Designing a nanobody against a Parcubacteria plasmid stabilization protein

The target is a plasmid stabilization protein from the Parcubacteria group.

Target sequence: MNVQYREKALAQLLKLSLTERKRILDKIDFFAEQEQPLDFAKRLTGHESYRFRIGNYRAIFDIEEGEIVVLLVVKREGAYRNL

Starting nanobody, numbered sequentially along the chain: EVQLVESGGGVVQPGGSLRLSCVASRIISILSLMAWYRQTPGNQRDWLATITGDGSTLYADSVKGRFTVSRDNAKNTVYLQMNSLRPEDTALYYCRDYRTGYWGQGTLVTVSS

Folding the sequences together gives this model.
């Protein structure tokens, strides 16, 4: 399944370290290459969009014309940061 | 849509050098996040290097020190300078634009004595 990134998602990725950005991009590619990419996703409650979980991050995406369109890449709300 | 055209592949002896180019057919900030990959028959594409619009780079360990990615924004072009080539570098080389999800058609590099 092909993967695109909207400008906002790219801007969010570009604020990350090169290493962390690479890990996120690779994990999304891994999910997109599976026979059933949505098996790795959860649908957002009350939304048409989906999310992948990637460590401390969430990639929010839509399916458009059979392609994954990543809308946002956001950090999980503090839950896994320090105790 | 945006199309990517790789060029500069060819046949070279071990220890040789090549410079690959990836040209975007449309004008835009296609160069905001670009990567080079390579592929041998029967295998998945292997990531080699990434470059951002501001010129920040990251390399796979297998090519670090031998390959250099650069960009020319005025020409919508990303380059891959490959030095100290080895037979195991023989592959079809692709560029990728993460924004659009487009891949080029690839340019063949053969390293053979």
């Amino acid at each position: 399944m092909n993967v695109q990134y909207r400008e906002k998602a790219l801007a969010q990725l570009l604020k990350l370290s090169l290493t962390e950005r690479k890990r996120i991009l690779d994990k999304i590619d891994f999910f997109a290459e599976q026979e059933q990419p949505l098996d790795f996703a959860k649908r957002l409650t009350g939304h048409e969009s989906y999310r992948f979980r990637i460590g401390n991050y969430r990639a929010i995406f839509d399916i458009e014309e059979g392609e994954i369109v990543v809308l946002l890449v956001v950090k999980r709300e503090g839950a896994y940061r320090n105790l | 849509e945006v199309q990517l055209v790789e060029s500069g592949g060819g046949v070279v002896q071990p220890g040789g050098s090549l410079r690959l180019s990836c040209v975007a057919s449309r004008i835009i900030s296609i160069l905001s996040l670009m990567a080079w990959y390579r592929q041998t028959p029967g295998n998945q594409r292997d990531w080699l290097a990434t470059i951002t619009g501001d010129g920040s780079t990251l390399y796979a360990d297998s090519v670090k020190g031998r390959f250099t990615v650069s960009r020319d924004n005025a020409k919508n072009t990303v380059y891959l300078q490959m030095n100290s080539l080895r037979p195991e570098d023989t592959a079809l080389y692709y560029c990728r634009d993460y924004r659009t999800g487009y891949w080029g058609q690839g340019t063949l590099v053969t390293v053979s004595s």

Every structure and binding outcome here is computed rather than measured.

Q: Step 1 makes the binder substitutions Thr52→Lys and Arg99→Asp. Thr52, in CDR2, rests on target Leu14, while Arg99, in CDR3, lies against target Leu10 and shares a backbone hydrogen bond with target Tyr5. Is predicted binding better or worse than for the starting design, our baseline?

A: Far worse. No reliable pose emerges, so the cause is uncertain. Both new charges would sit beside target leucines, which may be unfavorable.

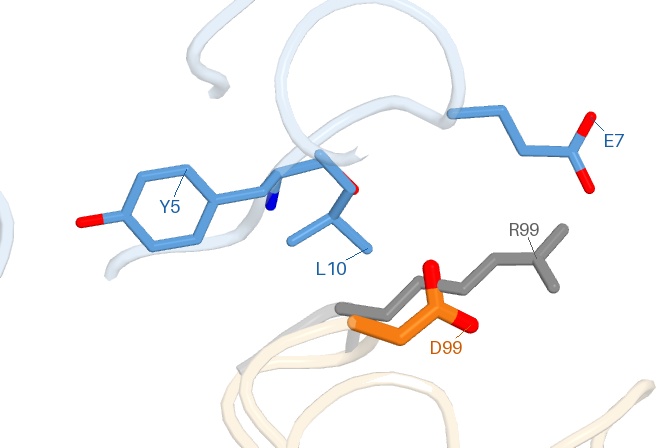
Arg99→Asp laid onto the baseline pose, with the old side chain gray, the new one orange, and target Tyr5, Glu7 and Leu10 blue. Throughout, dashed lines are the polar contacts of just the one model drawn; only those that persist from model to model count as bonds in the text.

Q: Step 2 tries Ile28→Leu and Tyr98→Phe. Ile28, in CDR1, has no consistent contact, while Tyr98, in CDR3, sits against target Tyr5 and Leu25. Would this variant be expected to lose grip?

A: Yes, its predicted grip loosens greatly, and it cannot be placed with confidence. The lost tyrosine hydroxyl may matter, though position 28 could also affect loop shape.

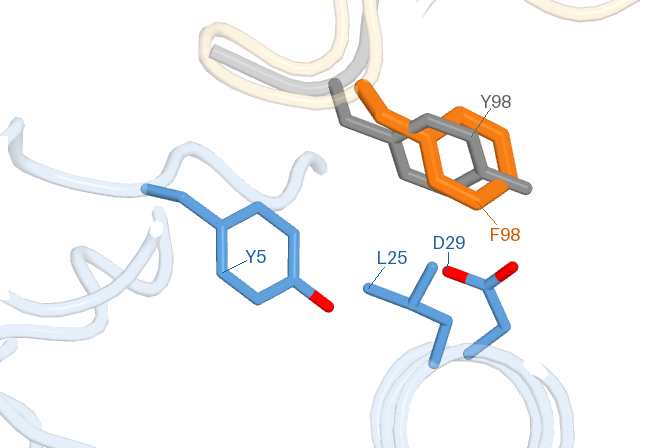
Tyr98→Phe laid onto the baseline pose, near target Tyr5, Leu25 and Asp29.

Q: Step 3 pairs Ile30→Pro in CDR1 with Leu58→Asn in CDR2. Ile30 makes no lasting contact, and Leu58 touches target Leu18 and Lys22. If built, would this variant beat the baseline?

A: Most likely, yes. It is predicted to bind better and becomes the baseline. Pro30 makes no lasting contact either, Asn58 keeps only target Leu18, and binder Leu33 leaves target Arg21. These contacts do not explain the gain, although proline may stiffen CDR1 usefully.

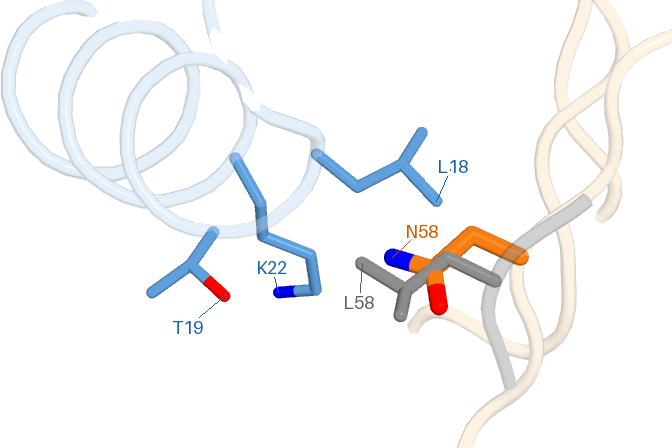
Leu58→Asn beside target Leu18, Thr19 and Lys22.

Q: Step 4 makes Leu31→Val in CDR1 and Thr100→Val in CDR3. Leu31 has no stable contact, and Thr100 grazes target Asn2 and Gln4. Does the pair strengthen the modelled hold?

A: Yes, predicted binding strengthens, and both substitutions join the baseline. Val31 settles against Glu7 and Ala11 on a target helix, while Val100 only brushes target Val3 and Gln4. Binder Leu33 gains contact with target Leu25, and framework Gln44 hydrogen-bonds to target Glu33. Binder Arg99 loses its backbone bond to target Tyr5, whose partner in this baseline is binder Tyr98. The shorter Val31 may fit the helix better, but either substitution could be responsible.

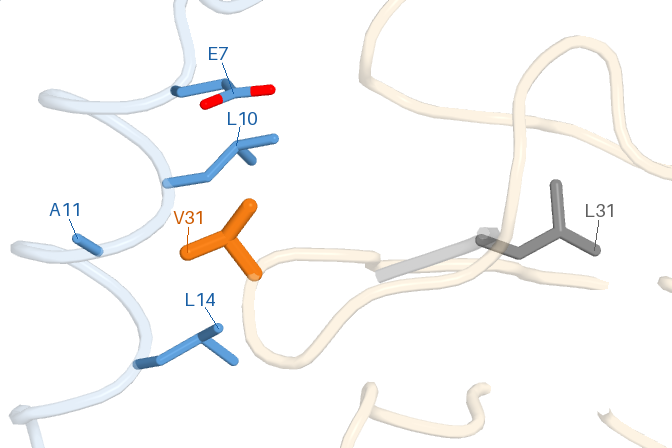
Leu31→Val, with the old binder laid onto the new pose, near target Glu7, Leu10, Ala11 and Leu14.

Q: Step 5 changes CDR3 with Val100→Tyr and Gly101→His. Val100 skims target Val3 and Gln4, and Gly101 makes a backbone hydrogen bond to target Asn2. Is this predicted to be the better binder?

A: No, it is predicted far worse. Tyr100 still only skims the surface. His101 meets target Asn2 and hydrogen-bonds to target Glu67, but binder Gln44 loses its bond to target Glu33. The added bulk may unsettle the fit elsewhere.

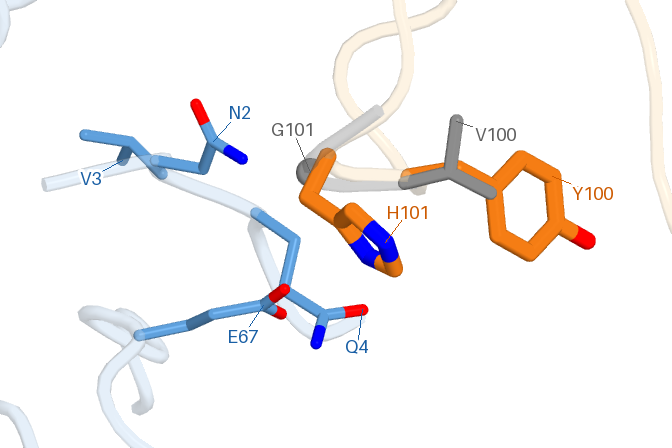
Gly101→His and Val100→Tyr with target Asn2, Val3, Gln4 and Glu67.

Q: Step 6 tries Val31→Leu and Tyr98→Gln. Val31 touches target Glu7 and Ala11, while Tyr98 bonds to the backbone of target Tyr5 and rests on that residue and target Leu25. Is the binder expected to become less sticky?

A: Yes, much less sticky in the prediction, with no dependable pose. A polar glutamine probably replaces the ring poorly on this hydrophobic patch, and restoring Leu31 may add to the cost.

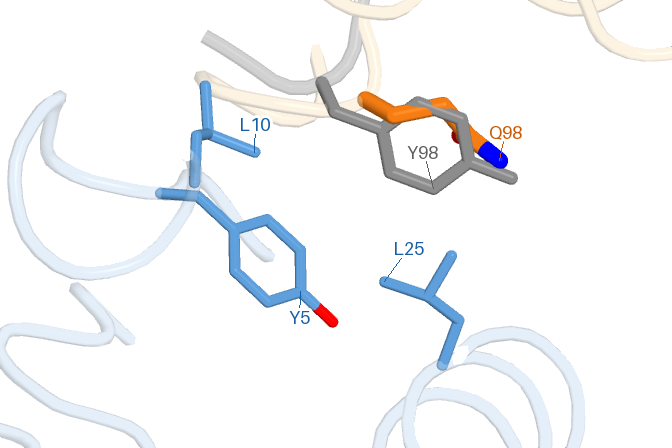
Tyr98→Gln laid onto the baseline pose, near target Tyr5, Leu10 and Leu25.

Q: Step 7 combines Pro30→Ile and Tyr98→Leu. In the baseline, Pro30 just reaches target Leu14, and Tyr98 covers target Tyr5 and Leu25. Does this leave predicted binding better or worse?

A: Much worse. Leu98 keeps the backbone bond and packing with target Tyr5 but misses target Leu25. The binder shifts, losing contacts at Val31 and Arg99 and bringing its Asp46 near the like-charged target Asp26. Losing the ring, the proline's stiffness or both may let it slide.

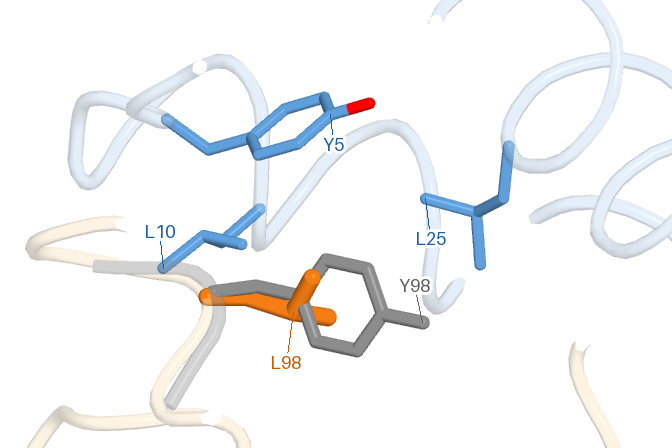
Tyr98→Leu with target Tyr5, Leu10 and Leu25.

Q: Step 8 makes Val31→Ala and Arg96→Thr. Val31 lies on target Glu7 and Ala11, and Arg96, in CDR3, forms a salt bridge with target Asp29. Would the modelled grip loosen?

A: Yes, sharply. The binder takes a different pose, with Ala31 grazing target Asp29 and Thr96 finding no steady partner. Short, neutral threonine cannot make the salt bridge, which may help orient the binder.

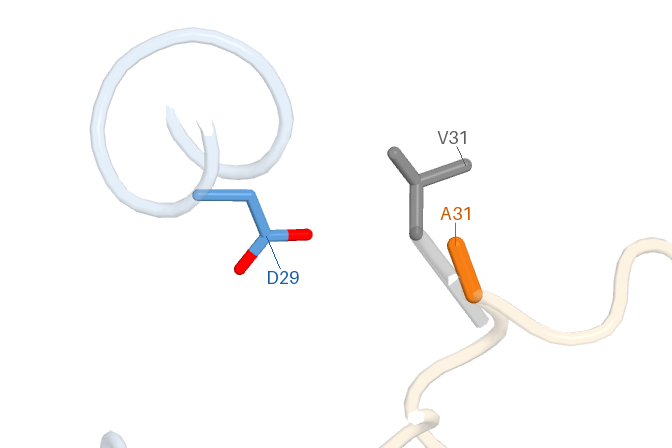
Val31→Ala, with the old binder laid onto the new pose, near target Asp29.

Q: Step 9 tries Arg96→Lys and Tyr98→Phe. Arg96 pairs with target Asp29, and Tyr98 contacts target Tyr5 and Leu25. Would this variant outdo the baseline?

A: Probably not, as it is predicted to fall far short. Phe98 keeps the tyrosine's contacts, but Lys96 loses the salt bridge and merely brushes target Val3. Binder Leu33 also leaves target Leu25. Positive charge alone may be no substitute for arginine's reach and forked tip, though the missing hydroxyl remains a suspect, as in step 2.

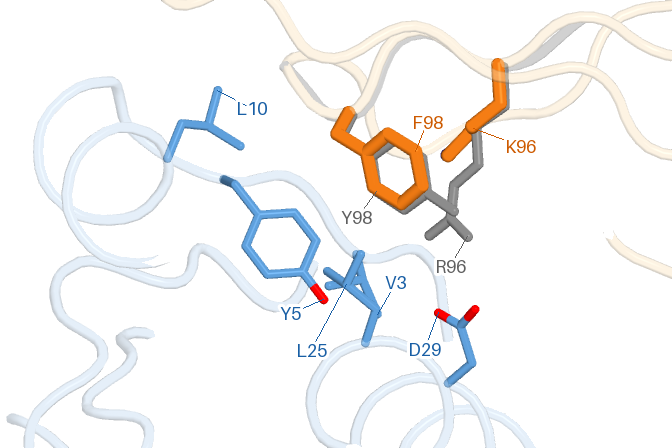
Tyr98→Phe and Arg96→Lys with target Val3, Tyr5, Leu25 and Asp29.

Q: Step 10 pairs Arg99→His with Val100→Ile. Arg99 leans on target Leu10, and Val100 lightly touches target Val3 and Gln4. Does this strengthen the computed hold?

A: No, predicted binding gets far weaker. His99 keeps target Leu10 and hydrogen-bonds to the backbone of target Tyr5. However, binder Val31, Leu33 and Gly101 lose their links to target Ala11, Leu25 and Asn2, respectively. The new bond apparently cannot offset those losses.

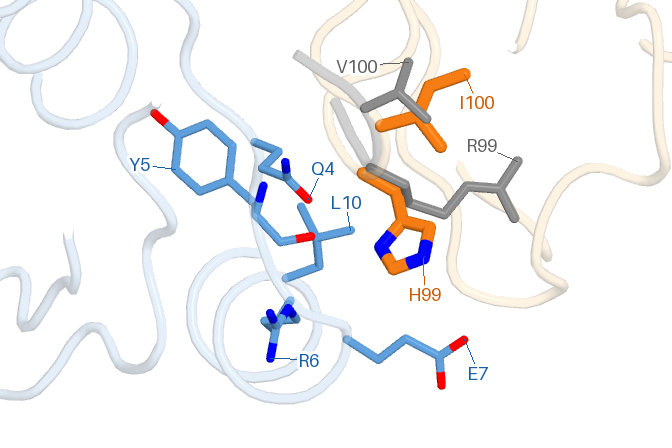
Arg99→His and Val100→Ile with target Gln4, Tyr5 and Leu10.

Q: Step 11 makes Ser32→Glu and Arg96→Ala. Ser32, in CDR1, grazes target Leu14, and Arg96 bridges to target Asp29. Is this variant predicted to bind better?

A: No, far worse, and no convincing pose appears. Removing the salt bridge is a plausible cause, and a new charge near target Leu14 may contribute.

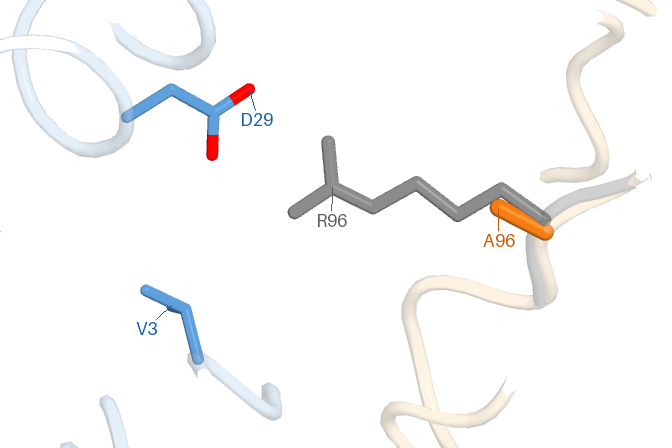
Arg96→Ala laid onto the baseline pose, near target Val3 and Asp29.

Q: Step 12 tries Leu33→Phe and Tyr98→Glu. Leu33, in CDR1, nestles against target Leu10 and Leu25, and Tyr98 against target Tyr5 and Leu25. Does the modelled binder become less sticky?

A: Yes, it is predicted far less sticky, with no trustworthy pose. Glutamate would put a charge on a hydrophobic patch, and phenylalanine may crowd the same area.

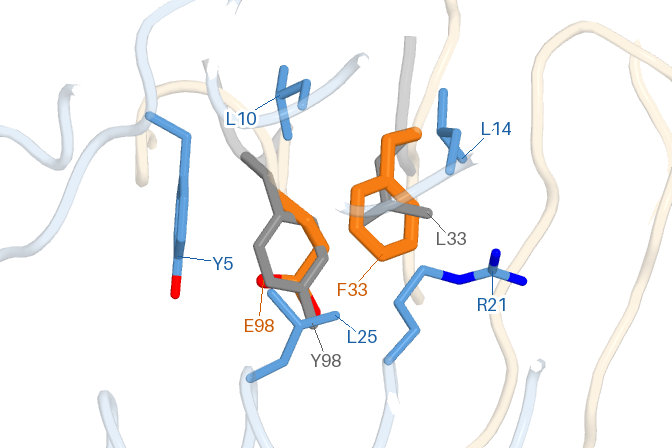
Leu33→Phe and Tyr98→Glu laid onto the baseline pose, near target Tyr5, Leu10 and Leu25.

Q: Step 13 combines Arg99→Trp and Gly101→His. Arg99 touches target Leu10, and Gly101 has its backbone bond to target Asn2. Is expected binding better or worse than the baseline's?

A: Far worse. Trp99 gives up target Leu10 and only skims target Gln4 and Tyr5. His101 touches target Asn2 and Glu67 without the backbone bond. Binder Val31 loses target Ala11, and binder Gln44 loses target Glu33. As in step 5, the loop seems to accommodate extra rings poorly.

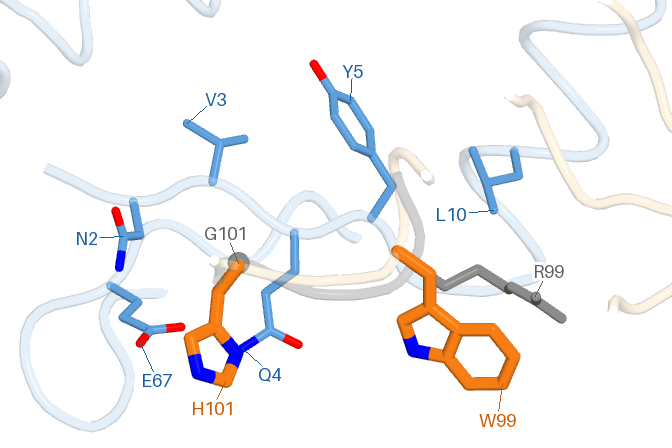
Gly101→His and Arg99→Trp with target Asn2, Gln4, Tyr5, Leu10 and Glu67.

Q: Step 14 makes Thr52→Ile and Arg96→Leu. Thr52 sits on target Leu14, and Arg96 pairs with target Asp29. Would this variant be expected to lose grip?

A: Yes, its predicted grip loosens greatly. The pose changes, placing Ile52 on target Tyr5 and Leu96 on target Leu14. This again suggests that the salt bridge helps set the orientation, although position 52 may share the blame.

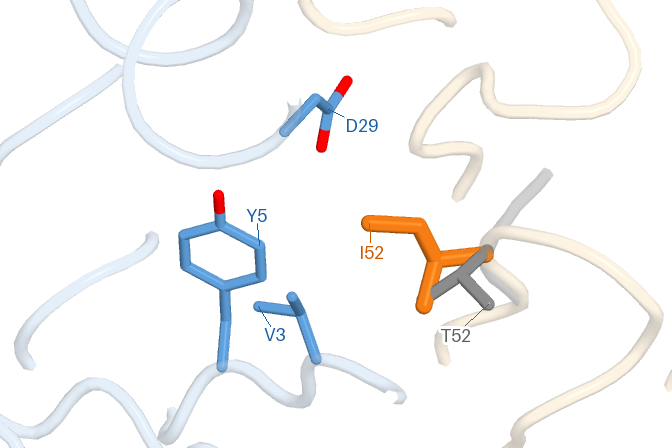
Thr52→Ile, with the old binder laid onto the new pose, near target Val3, Tyr5 and Asp29.

Q: Step 15 pairs Val31→Leu with Tyr98→Leu. Val31 meets target Glu7 and Ala11, and Tyr98 meets target Tyr5 and Leu25. If built, would it beat the baseline?

A: Probably not, since predicted binding falls far short. Leu98 retains the tyrosine's contacts, but Leu31 finds no stable partner and the pose shifts. Binder Leu33 loses target Leu25, and binder Gly101 its bond to target Asn2. Leucine may be too long at 31, or an imperfect stand-in for the flat ring at 98.

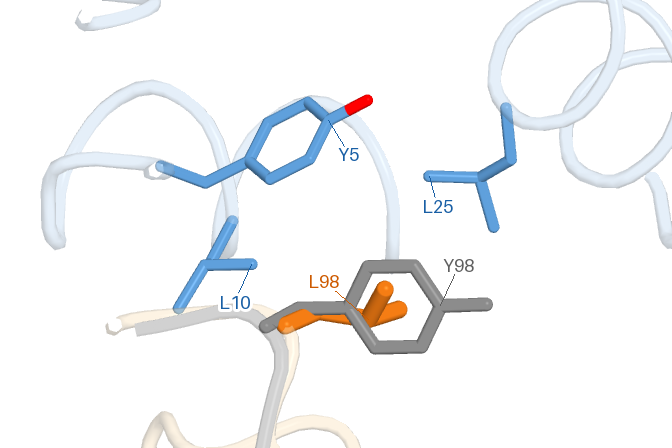
Tyr98→Leu beside target Tyr5, Leu10 and Leu25.

Q: Step 16 tries Val100→Ile and Gly101→Asn. Val100 brushes target Val3 and Gln4, and Gly101 bonds to target Asn2. Does the pair strengthen the modelled hold?

A: No, predicted binding gets weaker. Ile100 makes the same light contacts, while Asn101 keeps the backbone bond and adds packing against target Gln4 and Glu67. The contacts do not explain the decline, though glycine's backbone freedom may suit this loop.

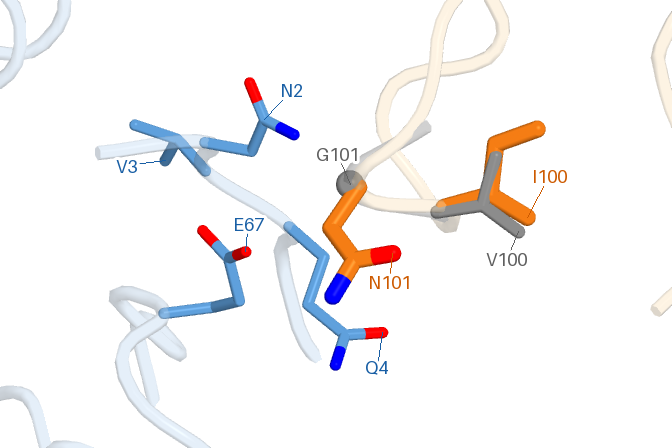
Gly101→Asn and Val100→Ile with target Asn2, Val3, Gln4 and Glu67.

The best design comes from step 4. It carries Ile30→Pro, Leu31→Val, Leu58→Asn and Thr100→Val, has a confidently modelled interface, and is predicted to bind far better than the start.

Final sequence: EVQLVESGGGVVQPGGSLRLSCVASRIISPVSLMAWYRQTPGNQRDWLATITGDGSTNYADSVKGRFTVSRDNAKNTVYLQMNSLRPEDTALYYCRDYRVGYWGQGTLVTVSS

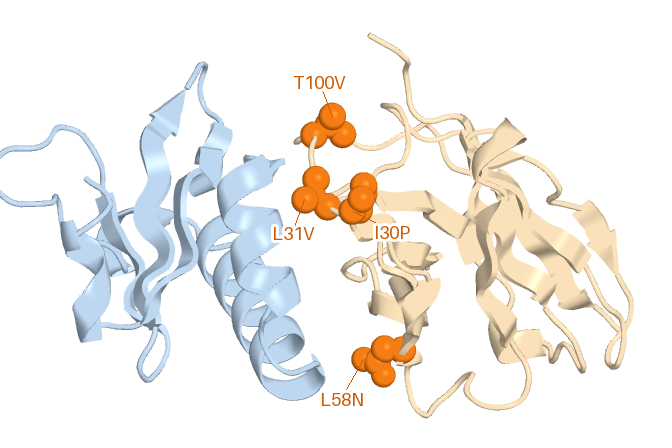
The final complex, with the target pale blue, the binder pale orange and side chains that differ from the start as orange spheres.

The predictions favor a binder whose CDR3 has arginine at 96 to pair with target Asp29, and tyrosine at 98 to cover target Tyr5 and Leu25 while bonding to the Tyr5 backbone. They also favor Arg99 against target Leu10, a compact valine at 100 and glycine at 101 beside target Asn2. In CDR1, they prefer Pro30 and modest hydrophobic side chains, with Val31 on target Glu7 and Ala11, and Leu33 on target Leu10 and Leu25. Binder Thr52, Asn58, Trp47 and Gln44 complete the interface at target Leu14, Leu18, Lys22 and Glu33, respectively.

The predictions discourage replacing binder Arg96 or Tyr98, even with close relatives, adding charges beside the target's leucines, or putting rings at binder positions 99 to 101. Because every step changes two residues, each single-position preference remains an inference.